Computed interface variants of a nanobody against a cyclophilin TM1367-like domain-containing protein

The target was a cyclophilin TM1367-like domain-containing protein from Halobacteria, and the sequence used may represent one domain of it. The binder was a nanobody of 112 residues. Every structure and every outcome described here was computed, not measured, so each statement about binding is a prediction. Residues are numbered sequentially along each chain as shown, not by an antibody numbering scheme.

Target sequence: MSESDLVVTVDGTEIEASWASESPETRRALADVLPVEGRAARWGDELYFDVSVNVDLEPNARAEVEPGTIAYWPQGPAVCLFWGPTPASTGTQPRAASPVNVVAQLDDITPLSRLPDGAGATVRIVDN

Starting design: EVQLVESGGGLVQAGGSLRLSCVASGITISNDKMAWYRQPPGNERDWVATIFTKYPVEADSVKGRFTVSRDNAKNTLYLQMNSLEPEDTATYYCWDEDNDIWGQGTLVTVSS

The predicted pose of the binder on its target:
């Protein structure tokens, strides 16, 4: 029996997600403010929106991430959803503009891959 | 008329510096997501730098050498290019991503 840790809604479509272990301080800070919601901006195959979380980069921070990664970008500060190439990418792997703290992984990127090119979305993240 | 006009390109020796300008008219760019891209001869456009409202980030290939900035009073985006290398030779384009407006480009040639 698997219940996901998180439900991520993208323009009303629900996607399950699970916490990652790479960024424990960021995970804790983000969990403390859930639910979060924002009108996410688009940057290639990335959506991001502002969040009221103040955490420094953690030791495992990186720019290149896997499709389906949910991460925290301190410069926003923002929560980011990645599913494919961004302007920073050199190939098919998602790449943030600068290092991010990875916090979770989406179970399914298909709803994100179907967004119109360049389109933003309303994103909501809640505890399950 | 809404337009972005790049200037400041030219011929420079390796190790040299140039400052590119992108002047906007017909729109205000002060809060826009703005970017520099470059197109090396015979290649596709590559991302160089983006300013996300107030936070500049530069591509790894130019990090530490190039800096993007914006002067709101002059409605102008800048790219400061230091320690230029022959591989930086390209036409440099300014892009207002929020309004989807491209400039016409300015050619930078770095000689060895």
């Amino acid at each position: 029996m698997s219940e996901s840790d998180l439900v991520v809604t993208v323009d009303g479509t629900e996607i399950e997600a699970s916490w990652a272990s790479e960024s424990p301080e960021t995970r804790r800070a983000l969990a403390d403010v859930l639910p979060v919601e924002g009108r996410a901006a688009r940057w290639g195959d990335e959506l991001y929106f502002d969040v009221s979380v103040n955490v420094d980069l953690e030791p495992n921070a990186r720019a290149e991430v896997e499709p389906g990664t949910i991460a925290y970008w301190p410069q926003g500060p923002a929560v980011c959803l990645f599913w494919g190439p961004t302007p920073a990418s050199t190939g098919t792997q998602p790449r943030a503009a600068s290092p991010v703290n990875v916090v979770a992984q989406l179970d399914d990127i298909t709803p994100l891959s179907r967004l119109p090119d360049g389109a933003g979305a309303t994103v909501r993240i809640v505890d399950n | 008329e809404v337009q972005l006009v790049e200037s400041g390109g030219g011929l420079v020796q390796a190790g040299g510096s140039l400052r590119l300008s992108c002047v906007a008219s017909g729109i205000t760019i002060s809060n826009d997501k703005m970017a520099w891209y470059r197109q090396p001869p015979g290649n596709e456009r590559d991302w160089v730098a983006t300013i996300f409202t107030k936070y500049p980030v530069e591509a790894d290939s130019v990090k530490g050498r190039f800096t993007v900035s914006r002067d709101n009073a002059k409605n102008t985006l800048y790219l400061q290019m230091n320690s230029l290398e022959p591989e930086d030779t390209a036409t440099y384009y300014c892009w207002d991503e929020d309004n989807d407006i491209w400039g016409q480009g300015t050619l930078v040639t770095v000689s060895s």

In the starting model, the nanobody sat on a patch of the target built from strand residues (Ala41, Arg42, Trp43, Tyr48 and Trp73) and neighbouring loop residues (Gln75, Gly76, Pro87, Ala88, Arg95 and Ala97). The patch was therefore rich in aromatic surface, with polar groups and exposed backbone around it. From the binder's CDR1, Lys33 hydrogen-bonded to the backbone of Arg42 and to Tyr48. From CDR2, Phe52 lay against Trp43, Tyr48, Trp73 and Ala97, while Tyr55 rested on Gln75 and Val57 on Ala97. Two framework residues also took part: Trp47 packed against Trp43, Pro87 and Ala88, and Asp60 formed a salt bridge with Arg95. Each variant below was built from the best design available at that point, called the running best.

The first variant carried the mutation T50D. Thr50, in the binder's CDR2, made only slight contact with the target's Trp43. The variant far underperformed the starting design in silico, which stayed the running best. The model gave no reliable placement for Asp50, so its contacts could not be read. A likely reason is that a negative charge was poorly suited to a place beside the aromatic Trp43.

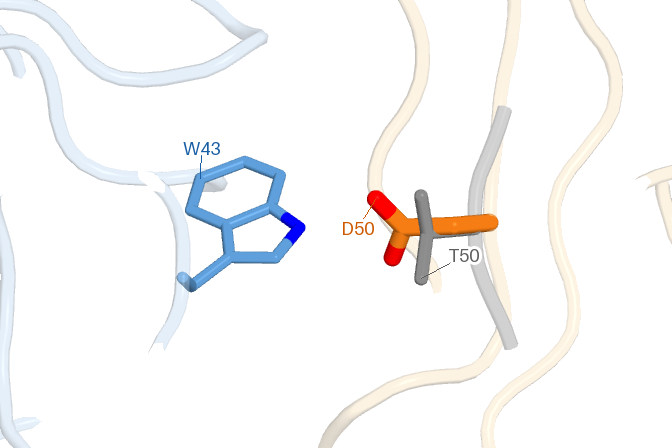
T50D laid onto the earlier design's pose, with the old side chain in gray, the new one in orange and the target's Trp43 in blue. In every panel, a dashed line is a polar contact in that particular model; the text follows the consensus of the predictions, so the two can differ.

The next variant combined T50D with Y55W. The binder's Tyr55 had rested on Gln75 of the target, and Thr50 again had its light contact with Trp43. This pair, too, fell far below the starting design in the predictions, and nothing was carried forward. No dependable contacts were modelled for either new residue. The charge at position 50 may have been enough to cause the loss, so the result says little about Trp55 itself.

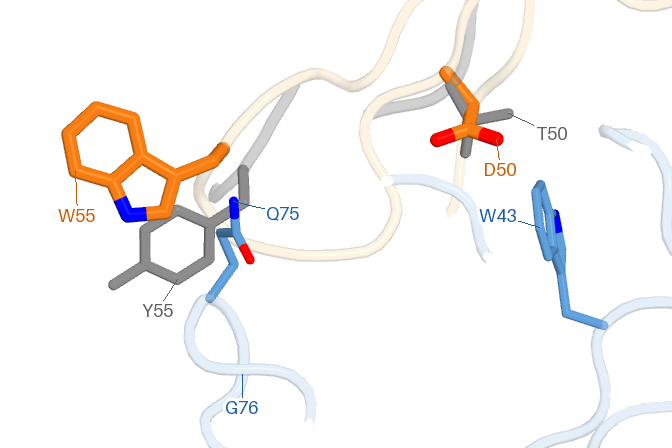
T50D and Y55W laid onto the earlier design's pose, with the target's Trp43, Gln75 and Gly76.

F52L and E97Y were then introduced together. Phe52 was the CDR2 residue in contact with Trp43, Tyr48, Trp73 and Ala97, whereas Glu97, in CDR3, only grazed Arg42 and Trp43. In silico, the variant underperformed by a wide margin and the starting design was retained. The binding pose was too uncertain to show what Leu52 or Tyr97 did. Leucine is smaller than phenylalanine and not aromatic, while tyrosine is much bulkier than glutamate; the model does not separate the two effects.

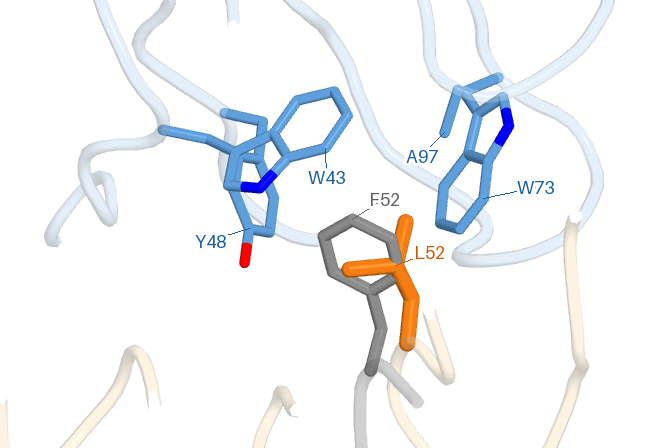
Close-up of F52L, with the target's Trp43, Tyr48, Trp73 and Ala97.

The fourth variant tested V57W alone. Val57, near the end of CDR2, lay against the target's Ala97. Against the starting design, the tryptophan variant far underperformed in silico and was set aside. Its pose could not be trusted, so no new contacts can be described. The simplest inference is one of size: tryptophan is far larger than valine and may not have fitted where the smaller side chain did.

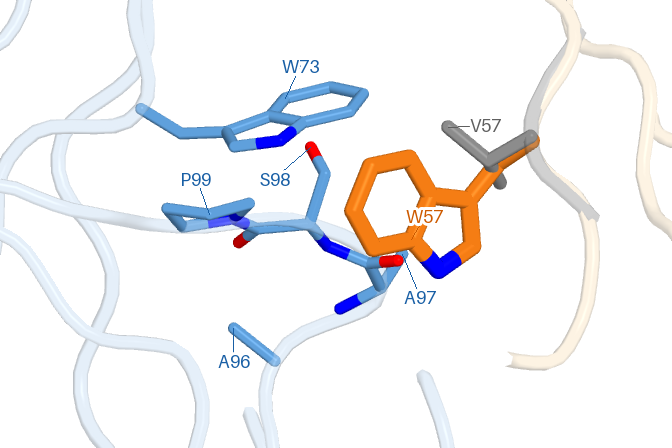
V57W laid onto the earlier design's pose, with the target's Trp73, Ala96, Ala97, Ser98 and Pro99.

Position 50 was revisited with T50Y, replacing the threonine that lightly touched Trp43. Once more the starting design far outperformed the variant in silico and remained the running best. Tyr50 had no reliably modelled contacts. Unlike aspartate, tyrosine is uncharged and aromatic, so charge cannot be the explanation here; its much greater bulk may be.

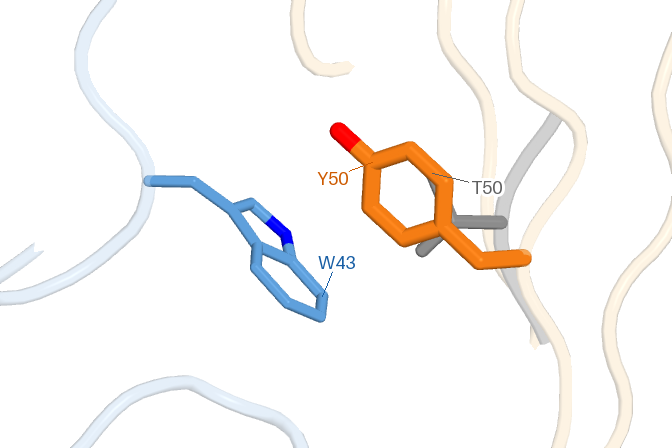
Close-up of T50Y, with the target's Trp43.

V57T and E97Q came next as a pair. Val57 contacted Ala97 of the target, and Glu97 had its marginal contact with Arg42 and Trp43. The variant far underperformed the starting design in silico, leaving the running best unchanged. Neither Thr57 nor Gln97 was placed with confidence. Threonine is close to valine in size but more polar, which may have suited the contact with Ala97 less well, although the effect of Gln97 cannot be separated from it.

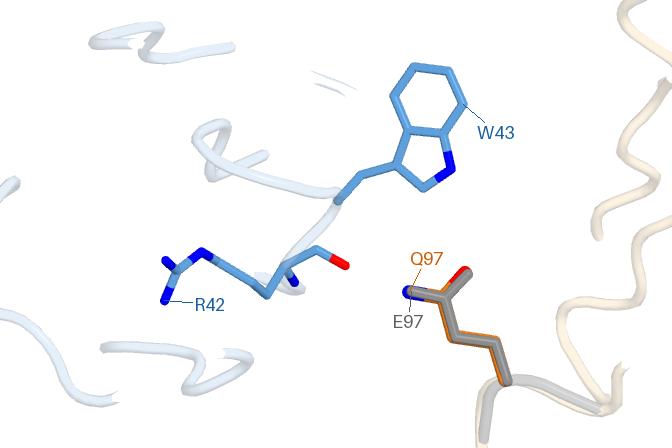
E97Q laid onto the earlier design's pose, with the target's Arg42 and Trp43.

Another pair joined F52Y to E97Y. The first altered the residue resting on Trp43, Tyr48, Trp73 and Ala97; the second altered the glutamate near Arg42 and Trp43. The result was again far worse than the starting design in silico, and neither mutation was kept. The contacts of both tyrosines were left unresolved. Tyr52 would have kept the aromatic ring while adding a polar hydroxyl, but with Tyr97 present the loss cannot be assigned to either.

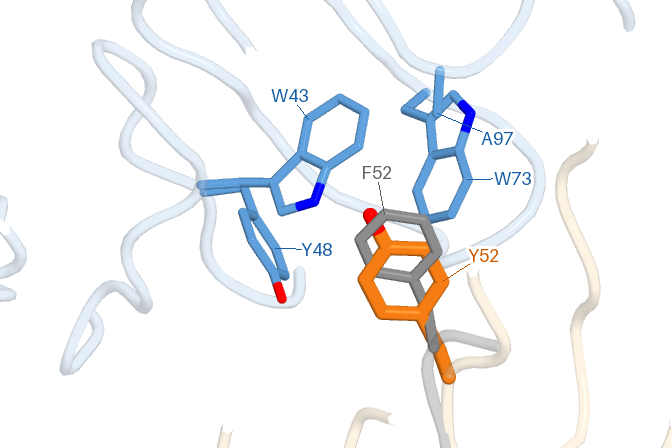
F52Y laid onto the earlier design's pose, with the target's Trp43, Tyr48, Trp73 and Ala97.

F52D tested the same CDR2 position by itself, exchanging the phenylalanine among Trp43, Tyr48, Trp73 and Ala97 for an acid. Its predicted performance was far below that of the starting design, which was kept. No trustworthy contacts emerged for Asp52. A small, charged side chain was probably a poor substitute for a hydrophobic one on this largely aromatic surface.

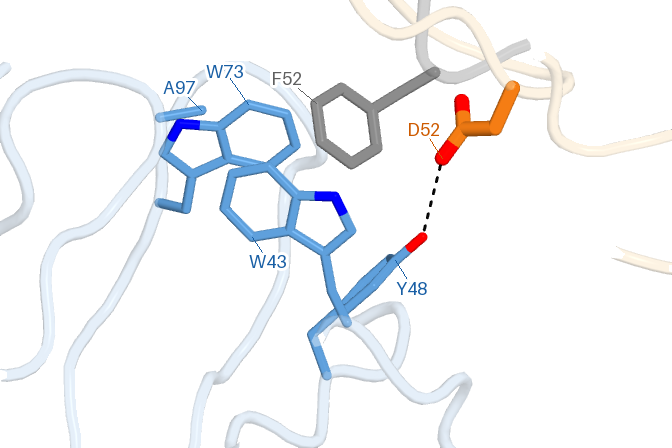
Close-up of F52D, with the target's Trp43, Tyr48, Trp73 and Ala97.

F52L was then paired with Y55W. As before, Phe52 contacted Trp43, Tyr48, Trp73 and Ala97, and Tyr55 contacted Gln75. The pair far underperformed in silico, and the starting design was still the running best. How Leu52 and Trp55 met the target could not be established from the model. With two CDR2 side chains changed in size at once, the cause remains open.

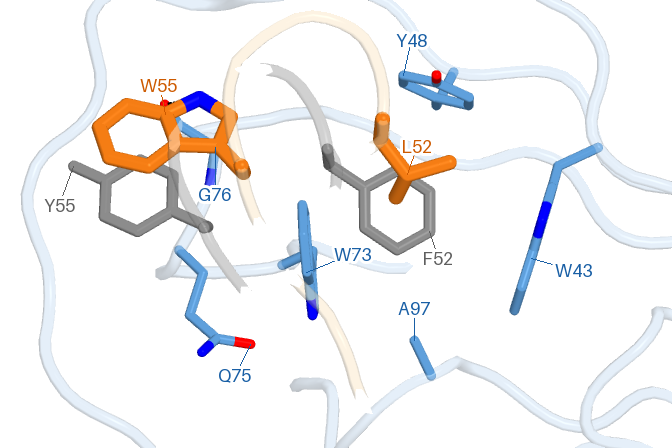
Close-up of F52L and Y55W, with the target's Trp43, Tyr48, Trp73, Gln75, Gly76 and Ala97.

The tenth variant combined K33Q with F52L. Lys33, in CDR1, hydrogen-bonded to the backbone of Arg42 and to Tyr48, while Phe52 covered Trp43, Tyr48, Trp73 and Ala97. This variant far outperformed the starting design in silico, so both mutations were carried forward. Gln33 kept both of lysine's hydrogen bonds, and Leu52 kept its contacts with the aromatic residues but not with Ala97. Elsewhere, the binder's Lys54 gained a salt bridge with the target's Asp50, and Lys63 a hydrogen bond to the backbone of Ala97. Removing a positive charge near Arg42 may have helped, but the gain belongs to the pair.

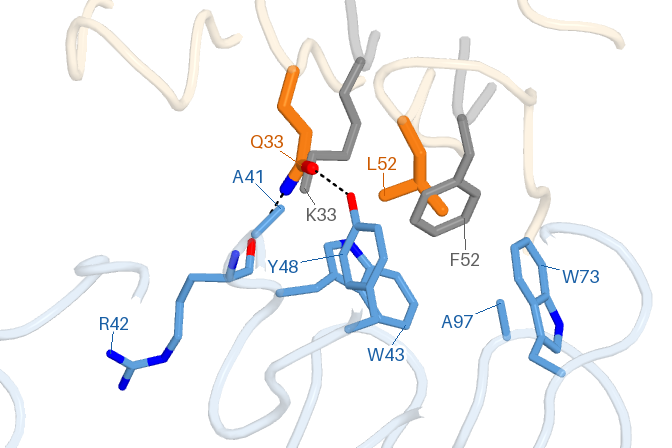
Close-up of K33Q and F52L, with the target's Ala41, Arg42, Trp43, Tyr48, Trp73 and Ala97.

On this new background, L52V was combined with E97D. Leu52 now lay against Trp43, Tyr48 and Trp73, and Glu97 remained in slight contact with Arg42, Trp43 and Gly44. The variant far underperformed the running best in silico, and the Gln33 and Leu52 design was kept. No secure contacts were modelled for Val52 or Asp97. Both replacements are shorter than the residues they displaced, so reduced reach is a possible, though unproven, reason.

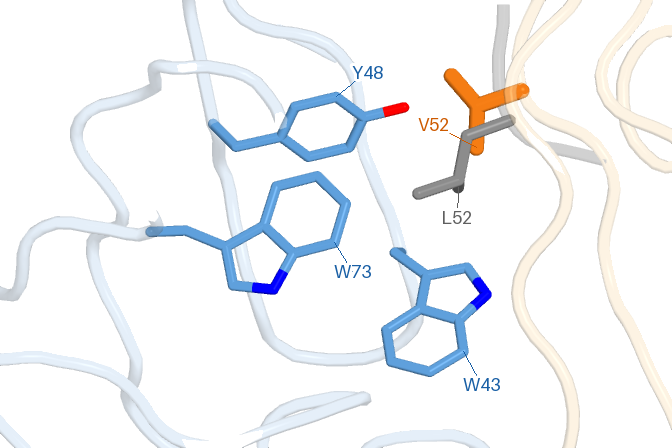
L52V laid onto the earlier design's pose, with the target's Trp43, Tyr48 and Trp73.

V57T returned, this time with E97G. In the running best, Val57 touched Trp73 as well as Ala97, and Glu97 still had only its weak contact with Arg42, Trp43 and Gly44. Far poorer performance was predicted, and the running best did not change. The interface of this variant was not confidently resolved at either position. Threonine's added polarity next to Trp73 and Ala97 may have been unfavourable, but the loss of the whole side chain at position 97 is an equally possible cause.

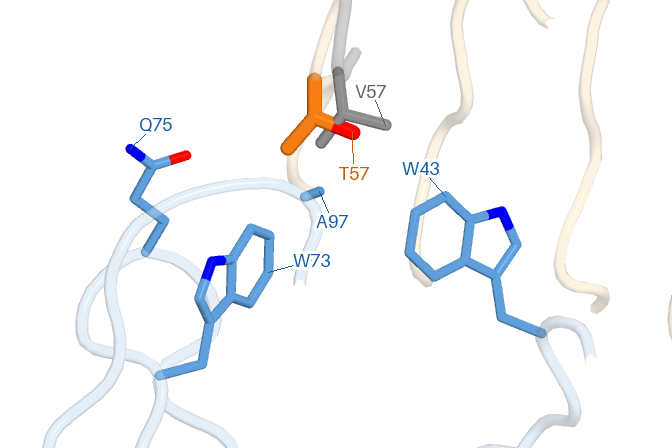
Close-up of V57T, with the target's Trp43, Trp73, Gln75 and Ala97.

E97F changed the CDR3 position alone, replacing the glutamate at the edge of Arg42, Trp43 and Gly44. The variant far underperformed the running best in silico and was not retained. Phe97 could not be assigned reliable contacts. Although an aromatic residue might seem suited to a site near Trp43, its bulk and lack of polar groups may have counted against it beside Arg42.

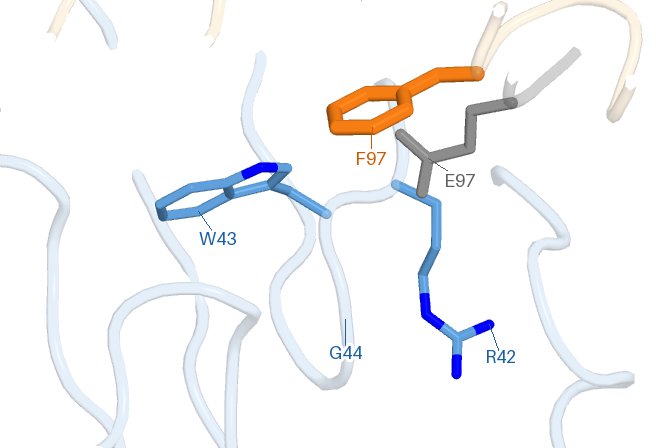
Close-up of E97F, with the target's Arg42, Trp43 and Gly44.

Q33V addressed the CDR1 residue that hydrogen-bonded to the backbone of Arg42 and to Tyr48. The running best far outperformed this variant in silico. Here the model did show the new contacts: Val33 made only a slight one with Trp43, both hydrogen bonds of Gln33 were gone, and so was the bond from Lys63 to the backbone of Ala97. Valine has no polar side-chain group with which to replace the lost hydrogen bonds, which probably explains much of the decline.

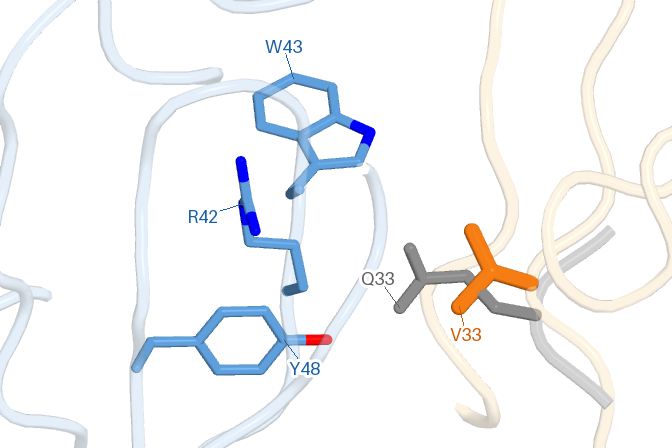
Close-up of Q33V, with the target's Arg42, Trp43 and Tyr48.

V57L and E97Q were next combined. Val57 lay against Trp73 and Ala97, and Glu97 only brushed Arg42, Trp43 and Gly44. In silico, the pair underperformed the running best by a large margin, so neither was carried forward. Yet Leu57 contacted Trp43, Trp73 and Ala97, Gln97 hydrogen-bonded to the backbone of Arg42, and Thr50 gained a hydrogen bond to Trp43. Against this, Leu52 lost its contact with Trp43 and Lys63 its hydrogen bond to the backbone of Ala97. The larger Leu57 may have displaced Leu52 from Trp43, but the contacts alone do not account for so large a drop.

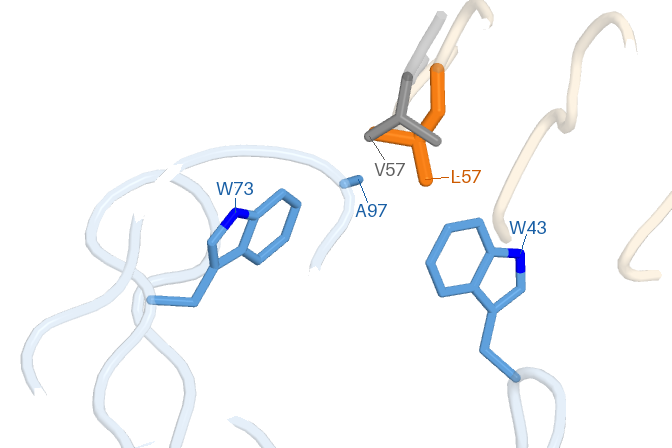
Close-up of V57L, with the target's Trp43, Trp73 and Ala97.

E97Q was then paired with Y55V. In the running best, Tyr55 lay against Trp73, Gln75 and Gly76 and hydrogen-bonded to the backbone of Gln75; Glu97 made its usual light contact. The variant outperformed the running best in silico, and both mutations were kept. Val55 still rested on Trp73 and Gln75, Gln97 hydrogen-bonded to the backbone of Arg42, and Thr53 now touched Tyr48, although Lys63 lost its bond to the backbone of Ala97. The new hydrogen bond of Gln97 is a plausible contributor, but the same bond had not rescued the pairing with V57L, and the two mutations were not tested apart.

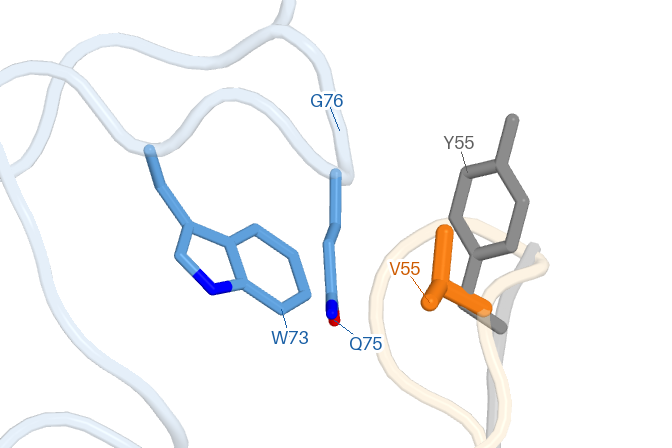
Close-up of Y55V, with the target's Trp73, Gln75 and Gly76.

The following variant joined Q33M to V55Y, the latter restoring the original tyrosine. Gln33 was hydrogen-bonded to the backbone of Arg42 and to Tyr48, and Val55 lay against Trp73 and Gln75. The variant underperformed the running best in silico, though less severely than many before it, and was rejected. Met33 packed against Trp43 and Tyr48 without forming hydrogen bonds, Tyr55 contacted Trp73 and Gly76, and Thr53 no longer touched Tyr48. As with valine, a nonpolar side chain at position 33 could not replace glutamine's hydrogen bonds, though the change at position 55 may also have contributed.

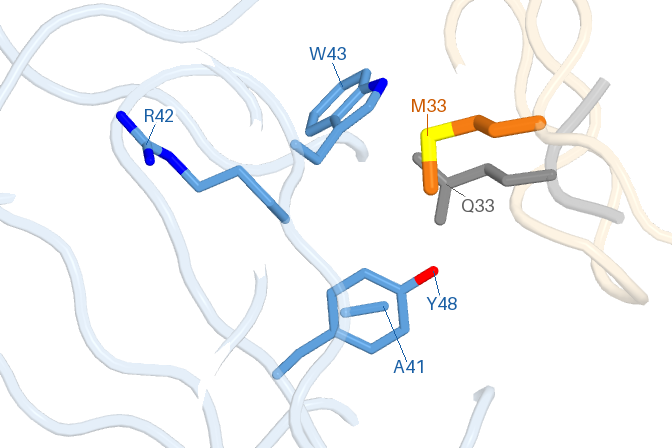
Close-up of Q33M, with the target's Ala41, Arg42, Trp43 and Tyr48.

T53G was introduced alone. Thr53, in CDR2, lay against Tyr48 of the target. The glycine variant outperformed the running best in silico and took its place. In exchange for the side-chain contact, the backbone of Gly53 formed a hydrogen bond to Tyr48. Having no side chain, glycine may have allowed the binder's backbone to come closer to the tyrosine.

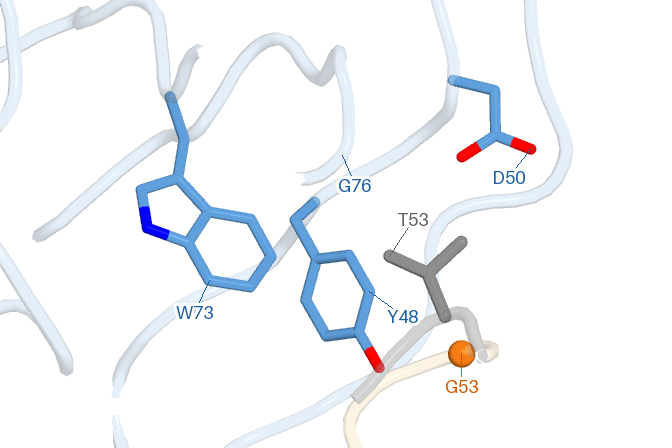
Close-up of T53G, with the target's Tyr48, Asp50, Trp73 and Gly76.

Q33D and T50V were tested together on that design. Gln33 held its hydrogen bonds to the backbone of Arg42 and to Tyr48, and Thr50 made slight contact with Trp43. The variant far underperformed the running best in silico and was discarded. Asp33 kept the hydrogen bond to Tyr48 but lost the one to the Arg42 backbone; Val50 still made only slight contact with Trp43, and the backbone bond from Gly53 to Tyr48 disappeared. Aspartate is shorter than glutamine and may not have reached both partners, though the contribution of Val50 is unknown.

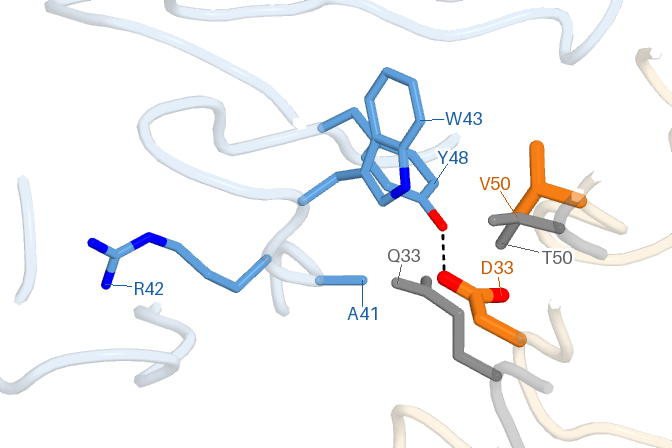
Close-up of Q33D and T50V, with the target's Ala41, Arg42, Trp43 and Tyr48.

The best design overall was thus the T53G variant, which differed from the start by K33Q, F52L, T53G, Y55V and E97Q. It far outperformed the starting design in silico, and its interface was predicted with confidence.

Final design: EVQLVESGGGLVQAGGSLRLSCVASGITISNDQMAWYRQPPGNERDWVATILGKVPVEADSVKGRFTVSRDNAKNTLYLQMNSLEPEDTATYYCWDQDNDIWGQGTLVTVSS

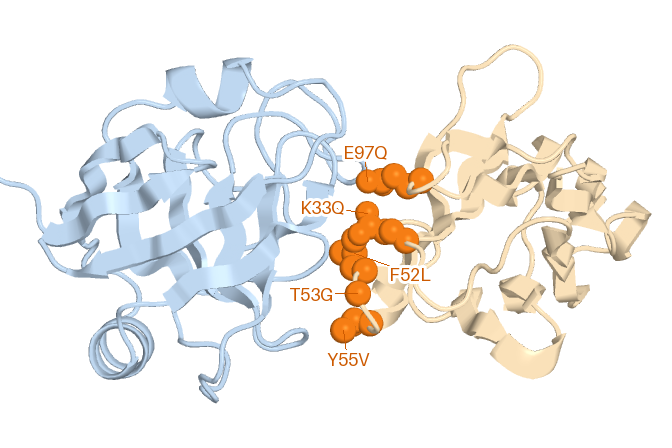
The whole final complex, with the target in pale blue, the binder in pale orange and the side chains that differ from the start as orange spheres.

Taken together, the predictions favor a binder that covers the target's aromatic patch with hydrophobic side chains of moderate size and surrounds it with well-placed hydrogen bonds. Position 33 is best served by a neutral, polar side chain that reaches both the backbone of Arg42 and Tyr48, as glutamine does; valine did poorly there alone, as did methionine and aspartate in company. At position 52, leucine rests on Trp43, Tyr48 and Trp73, but its advantage appeared only alongside Gln33, and a charged aspartate is to be avoided. Glycine at position 53 has the clearest support of the accepted changes, since it was tested alone and brought a backbone hydrogen bond to Tyr48.

Valine at position 55, against Trp73 and Gln75, and glutamine at position 97, bonded to the backbone of Arg42, were favored as a pair, so their separate values remain uncertain. Phenylalanine at position 97 is disfavored. At position 57, the original valine suits Trp73 and Ala97; tryptophan was heavily penalised there alone, and threonine and leucine did no better in combination. Threonine at position 50 is also best left alone, as both aspartate and tyrosine fared far worse there. Finally, the unaltered framework residues Trp47, against Trp43, Pro87 and Ala88, and Asp60, paired with Arg95, complete the predicted interface and merit keeping, although no variant tested them directly.